Mutating a nanobody against the flagellar protein FliT

The target was the flagellar protein FliT from Xanthomonadaceae: MSLPPLQHLASELATLEAALESRDLERAQTIMSSYDRELRGYIEHMGNSVPMDGLRTLLRMQNELLTTMHGLRDALGDEARSAQRAGHALRAYASVGVAL

The starting nanobody, numbered sequentially along its chain, was: DVQLVESGGGLVQAGGSLRLSCAASGFTPNAVIMYWGRQAPGKGREWVSGIIVDNGRAYYASSVKGRFTISRDNAKNTLYLQMNNLKPEDTALYYCATLYPDPDDPYIAKDYWGQGTQVTVSS

Folding the sequences together gives this model.
């Protein structure tokens, strides 16, 4: 059952927050992209009737989730670089033969 | 028939505390977002803090974060703002507001707000 646009936008931000809590960056990025497109469509549909004051809470939530998402991206990048360096060292050992 | 009635404002010394209440009625279904705003004399409206009704997540303007706490009593349909360590720059008319689907067209959202309660912080 489809929710009214306002409830749907709020539900997507809740889902985005859950994805970030589980460190699922790709899902979080997908949800953020969908949310941004839908919010822009809602604003365009409402025109002069857009409830900007009320939407500020959603905008603040979106901004805070963007900050969280950027932090997760940095953390995952650091983890990947560490794993890549460990894997590179292992491959280097393997290329000179089995020492251990 | 959405109505929002604020209470709890008053005169308080800097460093003091106040708790604002907002009784909400006429919401069916529940509001999506409830929030507090404020307007100081001669200034534009400033969003202070908001809460997502479905999950209870709360967000704050940087100027009040750490000093103010928003909360909601689902059973009473009442929104609260606990204001601690108040400063003269917090002096404003505080209003409770909600982003709520239009009763005539649920796909259209509108802001609904109360008349406000005055908070005055003296140095």
């Amino acid at each position: 059952m489809s929710l009214p646009p306002l409830q749907h936008l709020a539900s997507e931000l809740a889902t985005l927050e859950a994805a970030l809590e589980s460190r699922d960056l790709e899902r979080a990025q997908t949800i953020m992209s969908s949310y941004d497109r839908e919010l822009r469509g809602y604003i365009e549909h409402m025109g002069n009737s857009v409830p900007m004051d009320g939407l500020r809470t959603l905008l603040r939530m979106q901004n805070e989730l963007l900050t969280t998402m950027h932090g997760l991206r940095d953390a995952l990048g650091d983890e990947a670089r560490s794993a890549q360096r460990a894997g590179h060292a292992l491959r280097a050992y393997a290329s000179v033969g089995v020492a251990l | 028939d959405v109505q929002l009635v604020e209470s709890g404002g008053g005169l308080v010394q800097a460093g003091g505390s106040l708790r604002l209440s907002c009784a909400a009625s006429g919401f069916t279904p529940n509001a999506v977002i409830m929030y507090w705003g404020r307007q100081a004399p001669g200034k534009g409206r400033e969003w202070v803090s908001g809460i997502i009704v479905d999950n209870g997540r709360a967000y704050y303007a940087s100027s009040v974060k750490g000093r103010f706490t928003i909360s909601r009593d689902n059973a009473k349909n009442t929104l609260y703002l606990q204001m601690n360590n108040l400063k003269p720059e917090d002096t404003a008319l505080y209003y409770c507001a909600t982003l709520y689907p239009d009763p005539d067209d649920p796909y259209i959202a509108k802001d609904y707000w109360g008349q406000g309660t005055q908070v005055t912080v003296s140095s």

All structures and effects on binding described here were inferred by computation, and none was measured.

The first mutant, I33L, R57Y and K110Y, was predicted to destabilize the complex. In the starting nanobody, Ile33 in CDR1 rested on target Thr57 and Leu58, Arg57 in CDR2 formed salt bridges with target Glu17 and Glu21, and Lys110 in CDR3 grazed target Pro51. Losing the salt bridges may have hurt, but the mutant could not be placed reliably on FliT, so the cause stayed open.

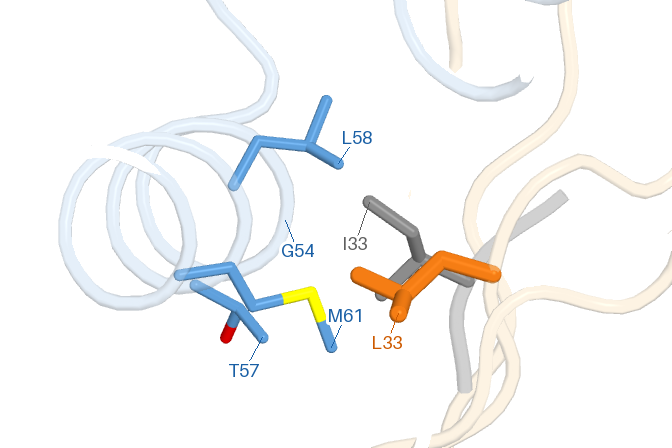
I33L beside target Gly54, Thr57, Leu58 and Met61, with the old side chain gray, the new one orange and target residues blue. In every panel, a dashed line is a polar contact in that particular model; the description keeps to bonds found in a majority of the models.

Combining N30Y, K110M and D111M was also predicted to be destabilizing. Binder Asn30 and Lys110 had scarcely reached FliT, whereas Asp111 in CDR3 had hydrogen-bonded to the backbone of target Asp53 and Gly54. Methionine is a poor substitute in such bonds, a plausible cost, although no dependable structure emerged.

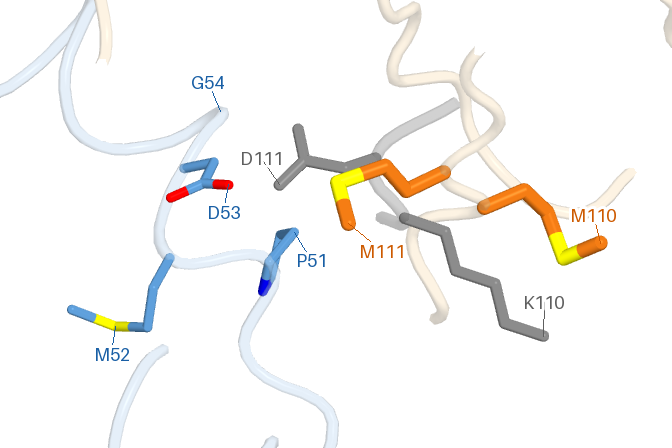
D111M and K110M near target Pro51, Met52, Asp53 and Gly54.

With I33V, Y107N and I108N, predicted stability was essentially unchanged, and the parent sequence was kept. Binder Val33 still touched target Thr57 but exchanged Leu58 for Met61. In CDR3, Asn108 lay against target Met46 as isoleucine had, while Asn107 only brushed target Pro5 and Tyr42, giving up the tyrosine's packing on Pro5.

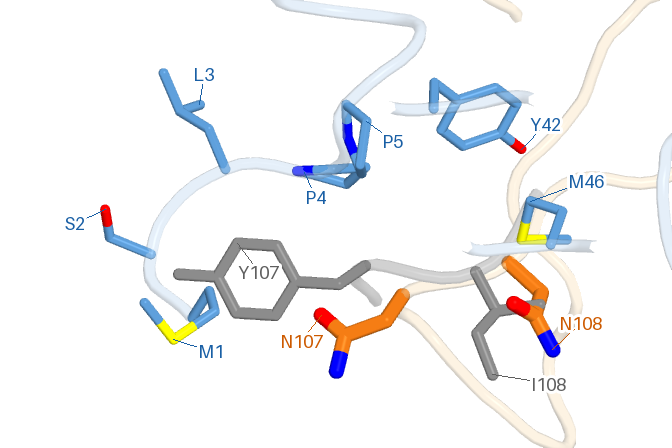
Y107N and I108N with target Pro4, Pro5, Tyr42 and Met46.

The mutant carrying I33L, R57Y and Y59R was predicted to stabilize the complex and became the parent sequence. Binder Tyr57 gave up the arginine's salt bridges but spread over target Leu13, Glu17, Met61 and Leu65, and hydrogen-bonded to the Met61 backbone. Nearby in CDR2, Arg59 kept the old tyrosine's packing on target Met61 and Glu64 while adding salt bridges to Glu17 and Glu64. Binder Leu33, Ile52, Asn55 and Tyr107 gained contacts with target Gly54, Ala10, Ala14 and Tyr42, respectively.

The exchange appeared to put a ring on a hydrophobic patch and a positive charge between the neighboring glutamates. Since I33L and R57Y had fared poorly alongside K110Y, the tyrosine may have needed Arg59 to take over the charge pairing.

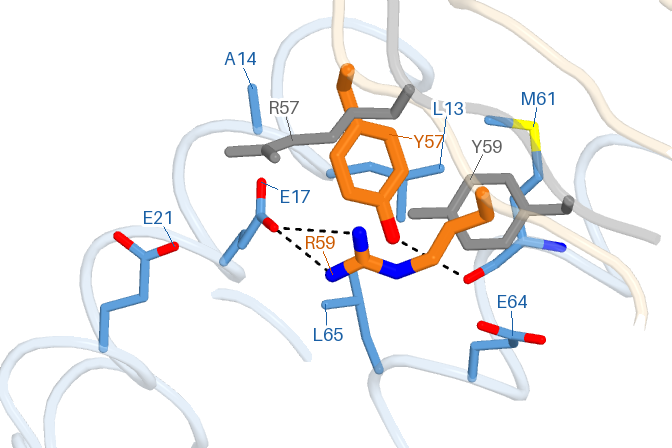
R57Y and Y59R among target Leu13, Glu17, Glu21, Met61, Glu64 and Leu65.

A large destabilization was predicted for Y57R, R59Y and Y107N, which yielded no trustworthy binding geometry. These mutations reversed the CDR2 exchange and removed binder Tyr107, which now lay against target Pro5, Tyr42, His45 and Met46, with a hydrogen bond from its backbone to Tyr42. Either loss could have contributed.

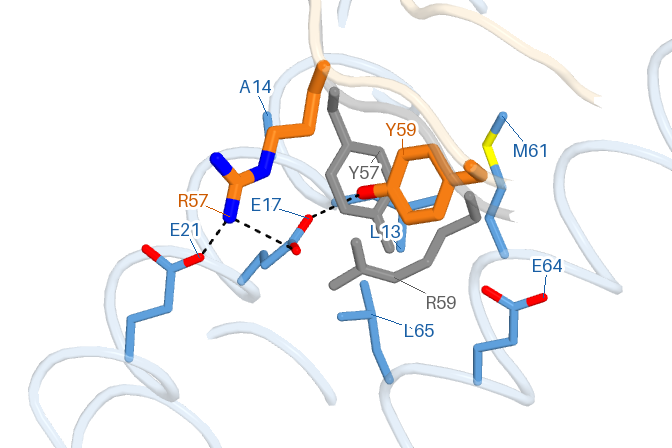
R59Y and Y57R with target Leu13, Glu17, Met61 and Glu64.

On its own, Y35N was predicted to destabilize the complex severely. Tyr35 in CDR1 had packed only against target Thr57, and the mutant had no reliable placement. That modest contact did not explain so large an effect; the ring may also have supported neighboring binder side chains.

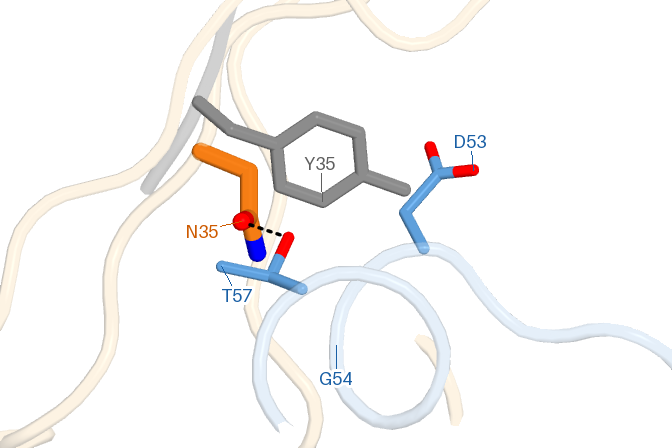
Y35N beside target Asp53, Gly54 and Thr57.

The single mutation A58L was predicted to stabilize the complex and was carried into the parent sequence. This CDR2 position, between binder Tyr57 and Arg59, made only glancing contact with target Met61 as either alanine or leucine. The contacts did not account for the gain.

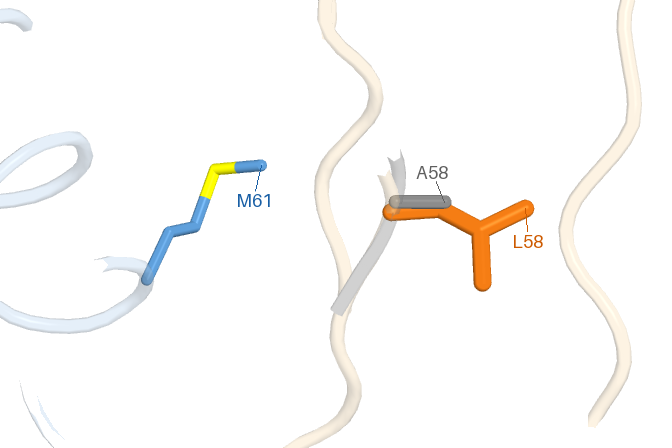
A58L beside target Met61.

Together, R59Y, Y107N and D111E were predicted to destabilize the complex strongly. No credible arrangement was found, leaving only the old contacts to reason from. Binder Tyr59 could not form salt bridges with target Glu17 and Glu64, Asn107 lacked the ring that had met target His45 and Met46, and the longer Glu111 may have fitted poorly against the target backbone from Met52 to Gly54.

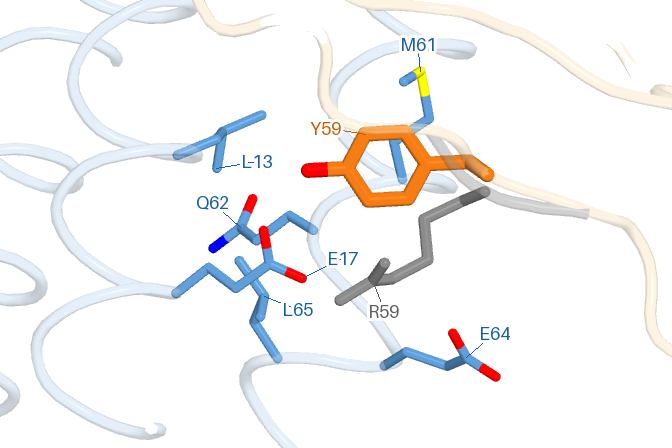
R59Y, laid onto the parent's pose, with target Glu17, Met61 and Glu64.

The set I52L, L58I, L99F and D111S was predicted to be destabilizing. In CDR2, Leu52 kept target Ala10 but traded Met61 for Leu13 and Ala14, and Ile58 made no lasting contact. In CDR3, Phe99 added target Val50 and Leu55 to the leucine's partners, Leu6, Pro51 and Gly54. Binder Ser111 removed a like-charge pairing with target Asp53 and hydrogen-bonded to it, but lost the aspartate's hold on the surrounding backbone.

Elsewhere, binder Val32 and Tyr35 gained contacts, while Leu33, Trp47 and Tyr57 lost target Gly54, Met61 and Leu13, respectively. The new packing apparently did not repay what was disturbed.

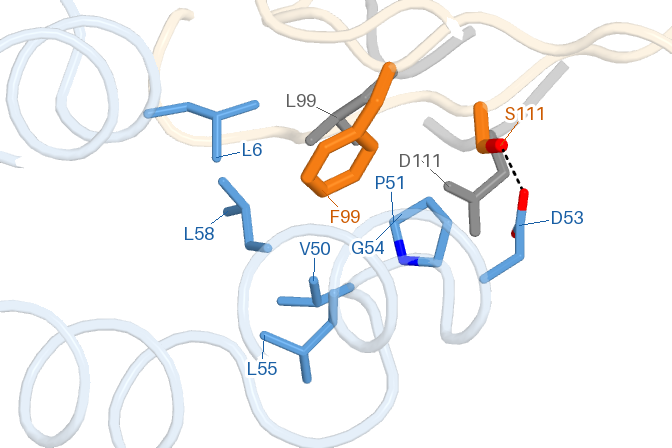
L99F and D111S among target Leu6, Val50, Pro51, Asp53, Gly54 and Leu55.

Destabilization was likewise predicted for I52V, D54G and Y107N. The shorter binder Val52 reached target Ala10 but no longer Met61, Gly54 lost the aspartate's faint touch on target Gln7, and Asn107 merely skimmed the tyrosine's patch. Despite some new packing elsewhere, the salt bridge from binder Lys65 to target Glu64 also disappeared. The smaller side chains probably left the surface less well filled.

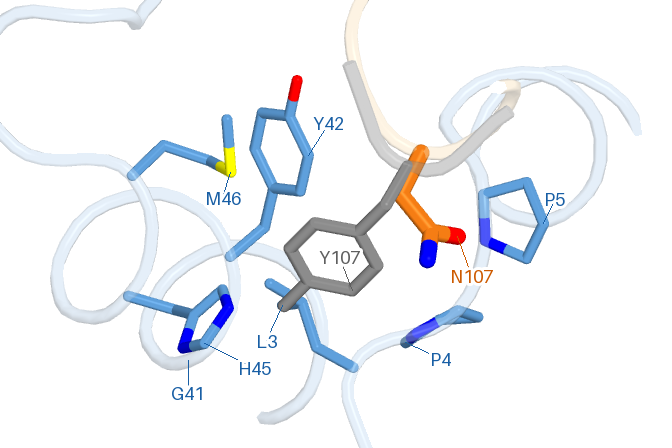
Y107N with target Pro5, Tyr42, His45 and Met46.

The mutant with L33A, R59Y, Y107N and D111E was predicted to destabilize the complex greatly. It repeated an earlier unfavorable trio and also trimmed binder Leu33, which had nestled against target Gly54, Thr57, Leu58 and Met61. Alanine would be expected to leave a gap there, but the model was too uncertain to show one.

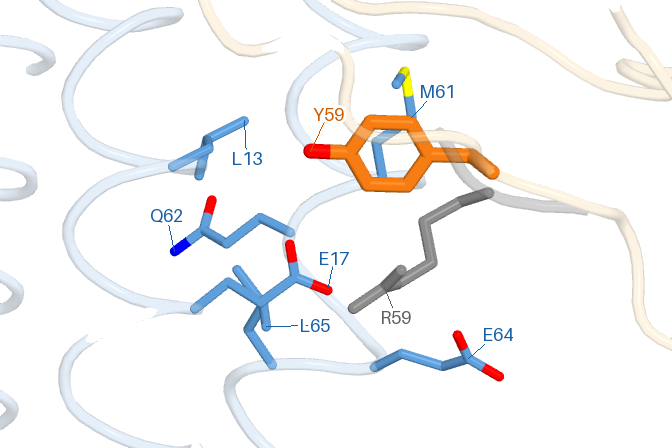
R59Y, superposed on the parent's pose, near target Leu13, Glu17, Glu64 and Leu65.

For V32W, Y107T and K110Y, the prediction was a marked destabilization. Trp32 in CDR1 met target Leu6 and Gln7 just as valine had, and binder Tyr110, like lysine, hardly reached target Pro51. The clearest change was at binder Thr107, which touched target Leu3 and abandoned Pro5, Tyr42, His45 and Met46. That made the missing ring the likeliest cause, though it was not tested alone.

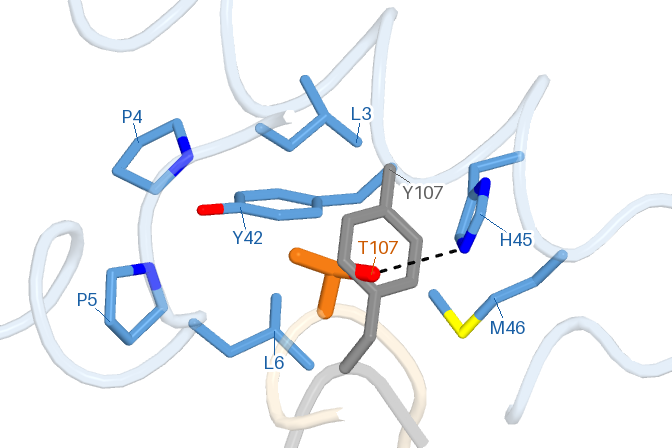
Y107T with target Leu3, Pro5, Tyr42, His45 and Met46.

Y57S alone was predicted to destabilize the complex sharply. Binder Ser57 stayed against target Ala14 and hydrogen-bonded to Glu17, but lost the tyrosine's packing on Leu13, Met61 and Leu65 and its bond to the Met61 backbone. A hydroxyl group seemed insufficient without a ring to cover this nonpolar surface.

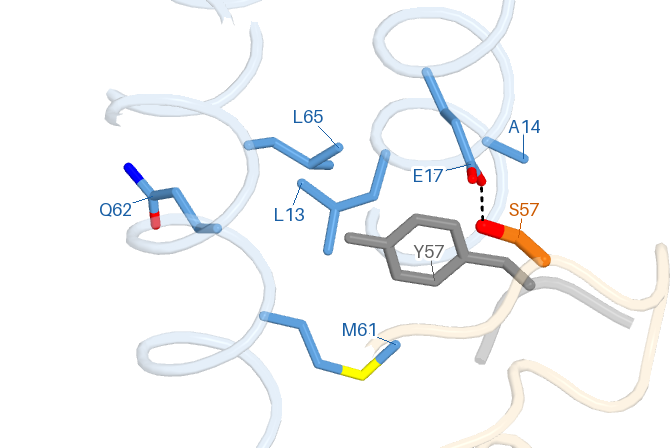
Y57S among target Leu13, Ala14, Glu17, Met61 and Leu65.

Introducing L33F, I52G and Y57R was predicted to be heavily destabilizing, and the binding mode was unresolved. All of the replaced binder residues had leaned on target Met61. Phe33 may have crowded that site, while Gly52 offered no side chain and Arg57 brought a charge to a largely hydrophobic patch.

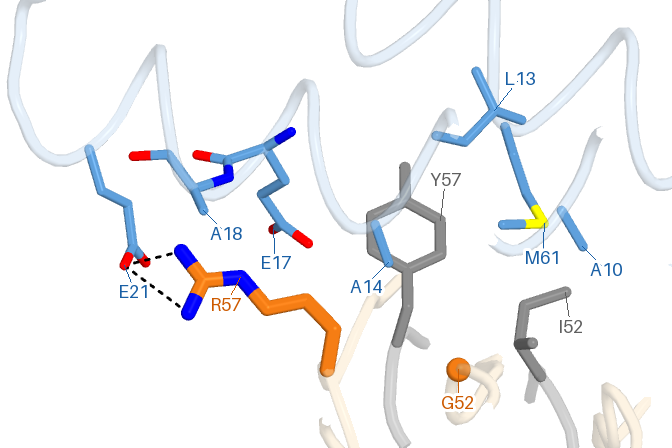
Y57R and I52G with target Ala10, Leu13, Glu17, Glu21 and Met61.

The combination of P29S, N55S, P101L and K110Y was predicted to stabilize the complex, and all four mutations entered the parent sequence. Leu101 in CDR3 packed against target Pro4, where the binder's proline had made no persistent contact. Ser29 in CDR1 remained off the interface, Ser55 in CDR2 loosened the contact with target Ala14, and binder Tyr110 still only grazed target Pro51. Binder Leu33 lost target Gly54. The new hydrophobic contact may have helped, as may freeing the loops of these prolines, but no mutation could be credited individually.

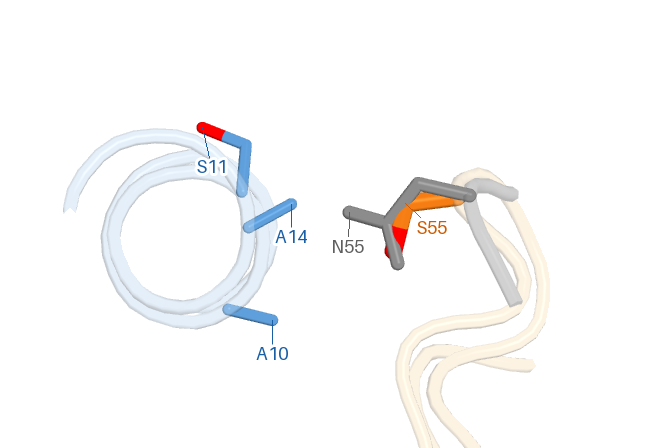
N55S near target Ala10, Ser11 and Ala14.

By itself, Y57R was predicted to cause a large destabilization. The nanobody adopted a different pose, in which Arg57 formed a salt bridge with target Glu44 and a hydrogen bond to its backbone. The tyrosine's contacts around target Leu13 and Met61 were gone. Together with the serine mutant, this suggested that Tyr57 anchored the interface.

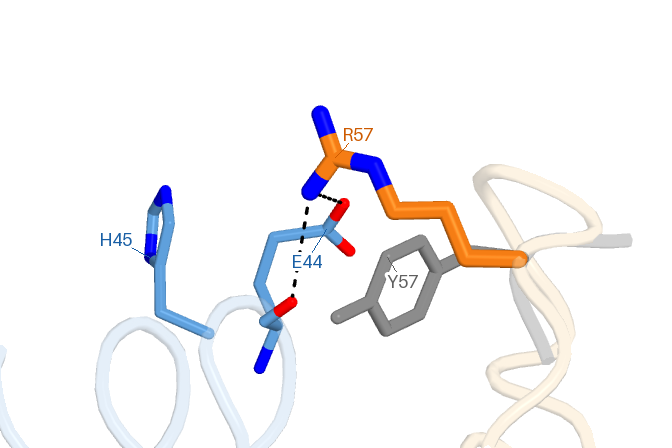
Y57R with target Glu44 and His45, the parent binder laid onto the mutant's pose.

L33H, L101I and A109N were jointly predicted to destabilize the complex substantially. Binder Leu33 had sat against target Thr57, Leu58 and Met61, Leu101 had met target Pro4, and Ala109 in CDR3 had lightly touched target Leu6, Tyr42, Ser49 and Pro51. Polar histidine and asparagine may have suited these mostly nonpolar surroundings poorly, but no reliable structure was available to check this.

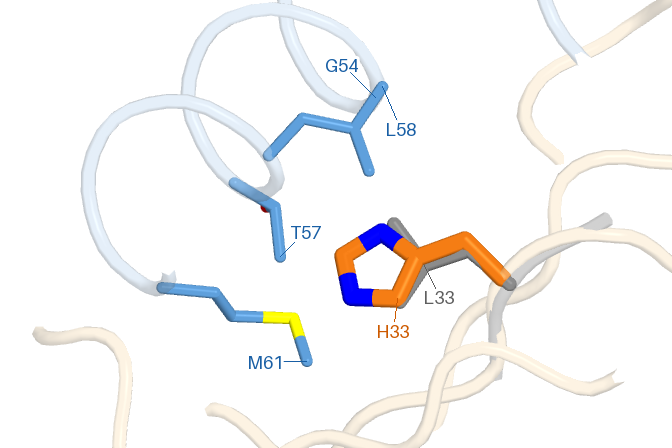
L33H, laid onto the parent's pose, with target Gly54, Thr57, Leu58 and Met61.

The best design overall carried P29S, I33L, N55S, R57Y, A58L, Y59R, P101L and K110Y. It was predicted to form a far more stable complex than the starting nanobody, with moderate confidence in the modelled interface.

Its sequence was: DVQLVESGGGLVQAGGSLRLSCAASGFTSNAVLMYWGRQAPGKGREWVSGIIVDSGYLRYASSVKGRFTISRDNAKNTLYLQMNNLKPEDTALYYCATLYLDPDDPYIAYDYWGQGTQVTVSS

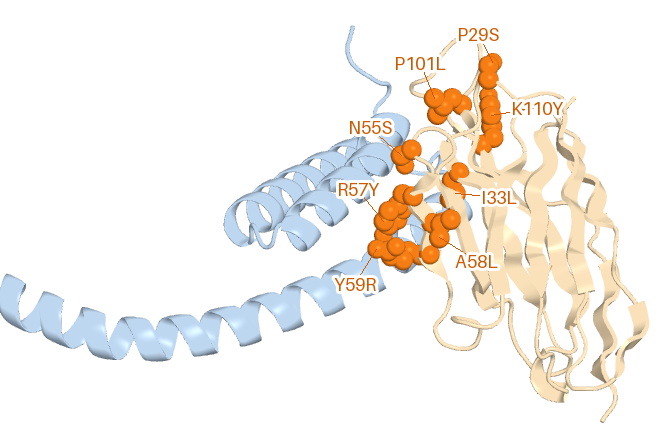
The whole final complex, with FliT pale blue, the nanobody pale orange and side chains that differ from the start as orange spheres.

Against FliT, the predictions favored a binder that covered the helical surface around target Met61 and paired with the glutamates beside it. The clearest preference was for tyrosine at binder position 57, lying over target Leu13, Met61 and Leu65. It was accompanied by positive charges, binder Arg59 and Lys65, which in the best design paired with target Glu17 and Glu64, respectively. The aliphatic binder residues Leu33 and Ile52 and framework Trp47 completed the packing around Met61, and binder Tyr35 was strongly preferred to asparagine beside target Thr57.

In CDR3, where the evidence came from combined mutations, the predictions favored Tyr107 against target Pro5, Tyr42, His45 and Met46, leucines at 99 and 101 against target Leu6 and Pro4, and Asp111 bonded to the target backbone from Met52 to Gly54 despite the nearby negative charge. Leucine at binder position 58 was favored too, for reasons the contacts did not reveal. Once this interface had formed, the predictions argued against serine or arginine at 57, and against combinations that removed the charge at 59, shrank Tyr107, or put a tiny, aromatic or polar side chain at 33.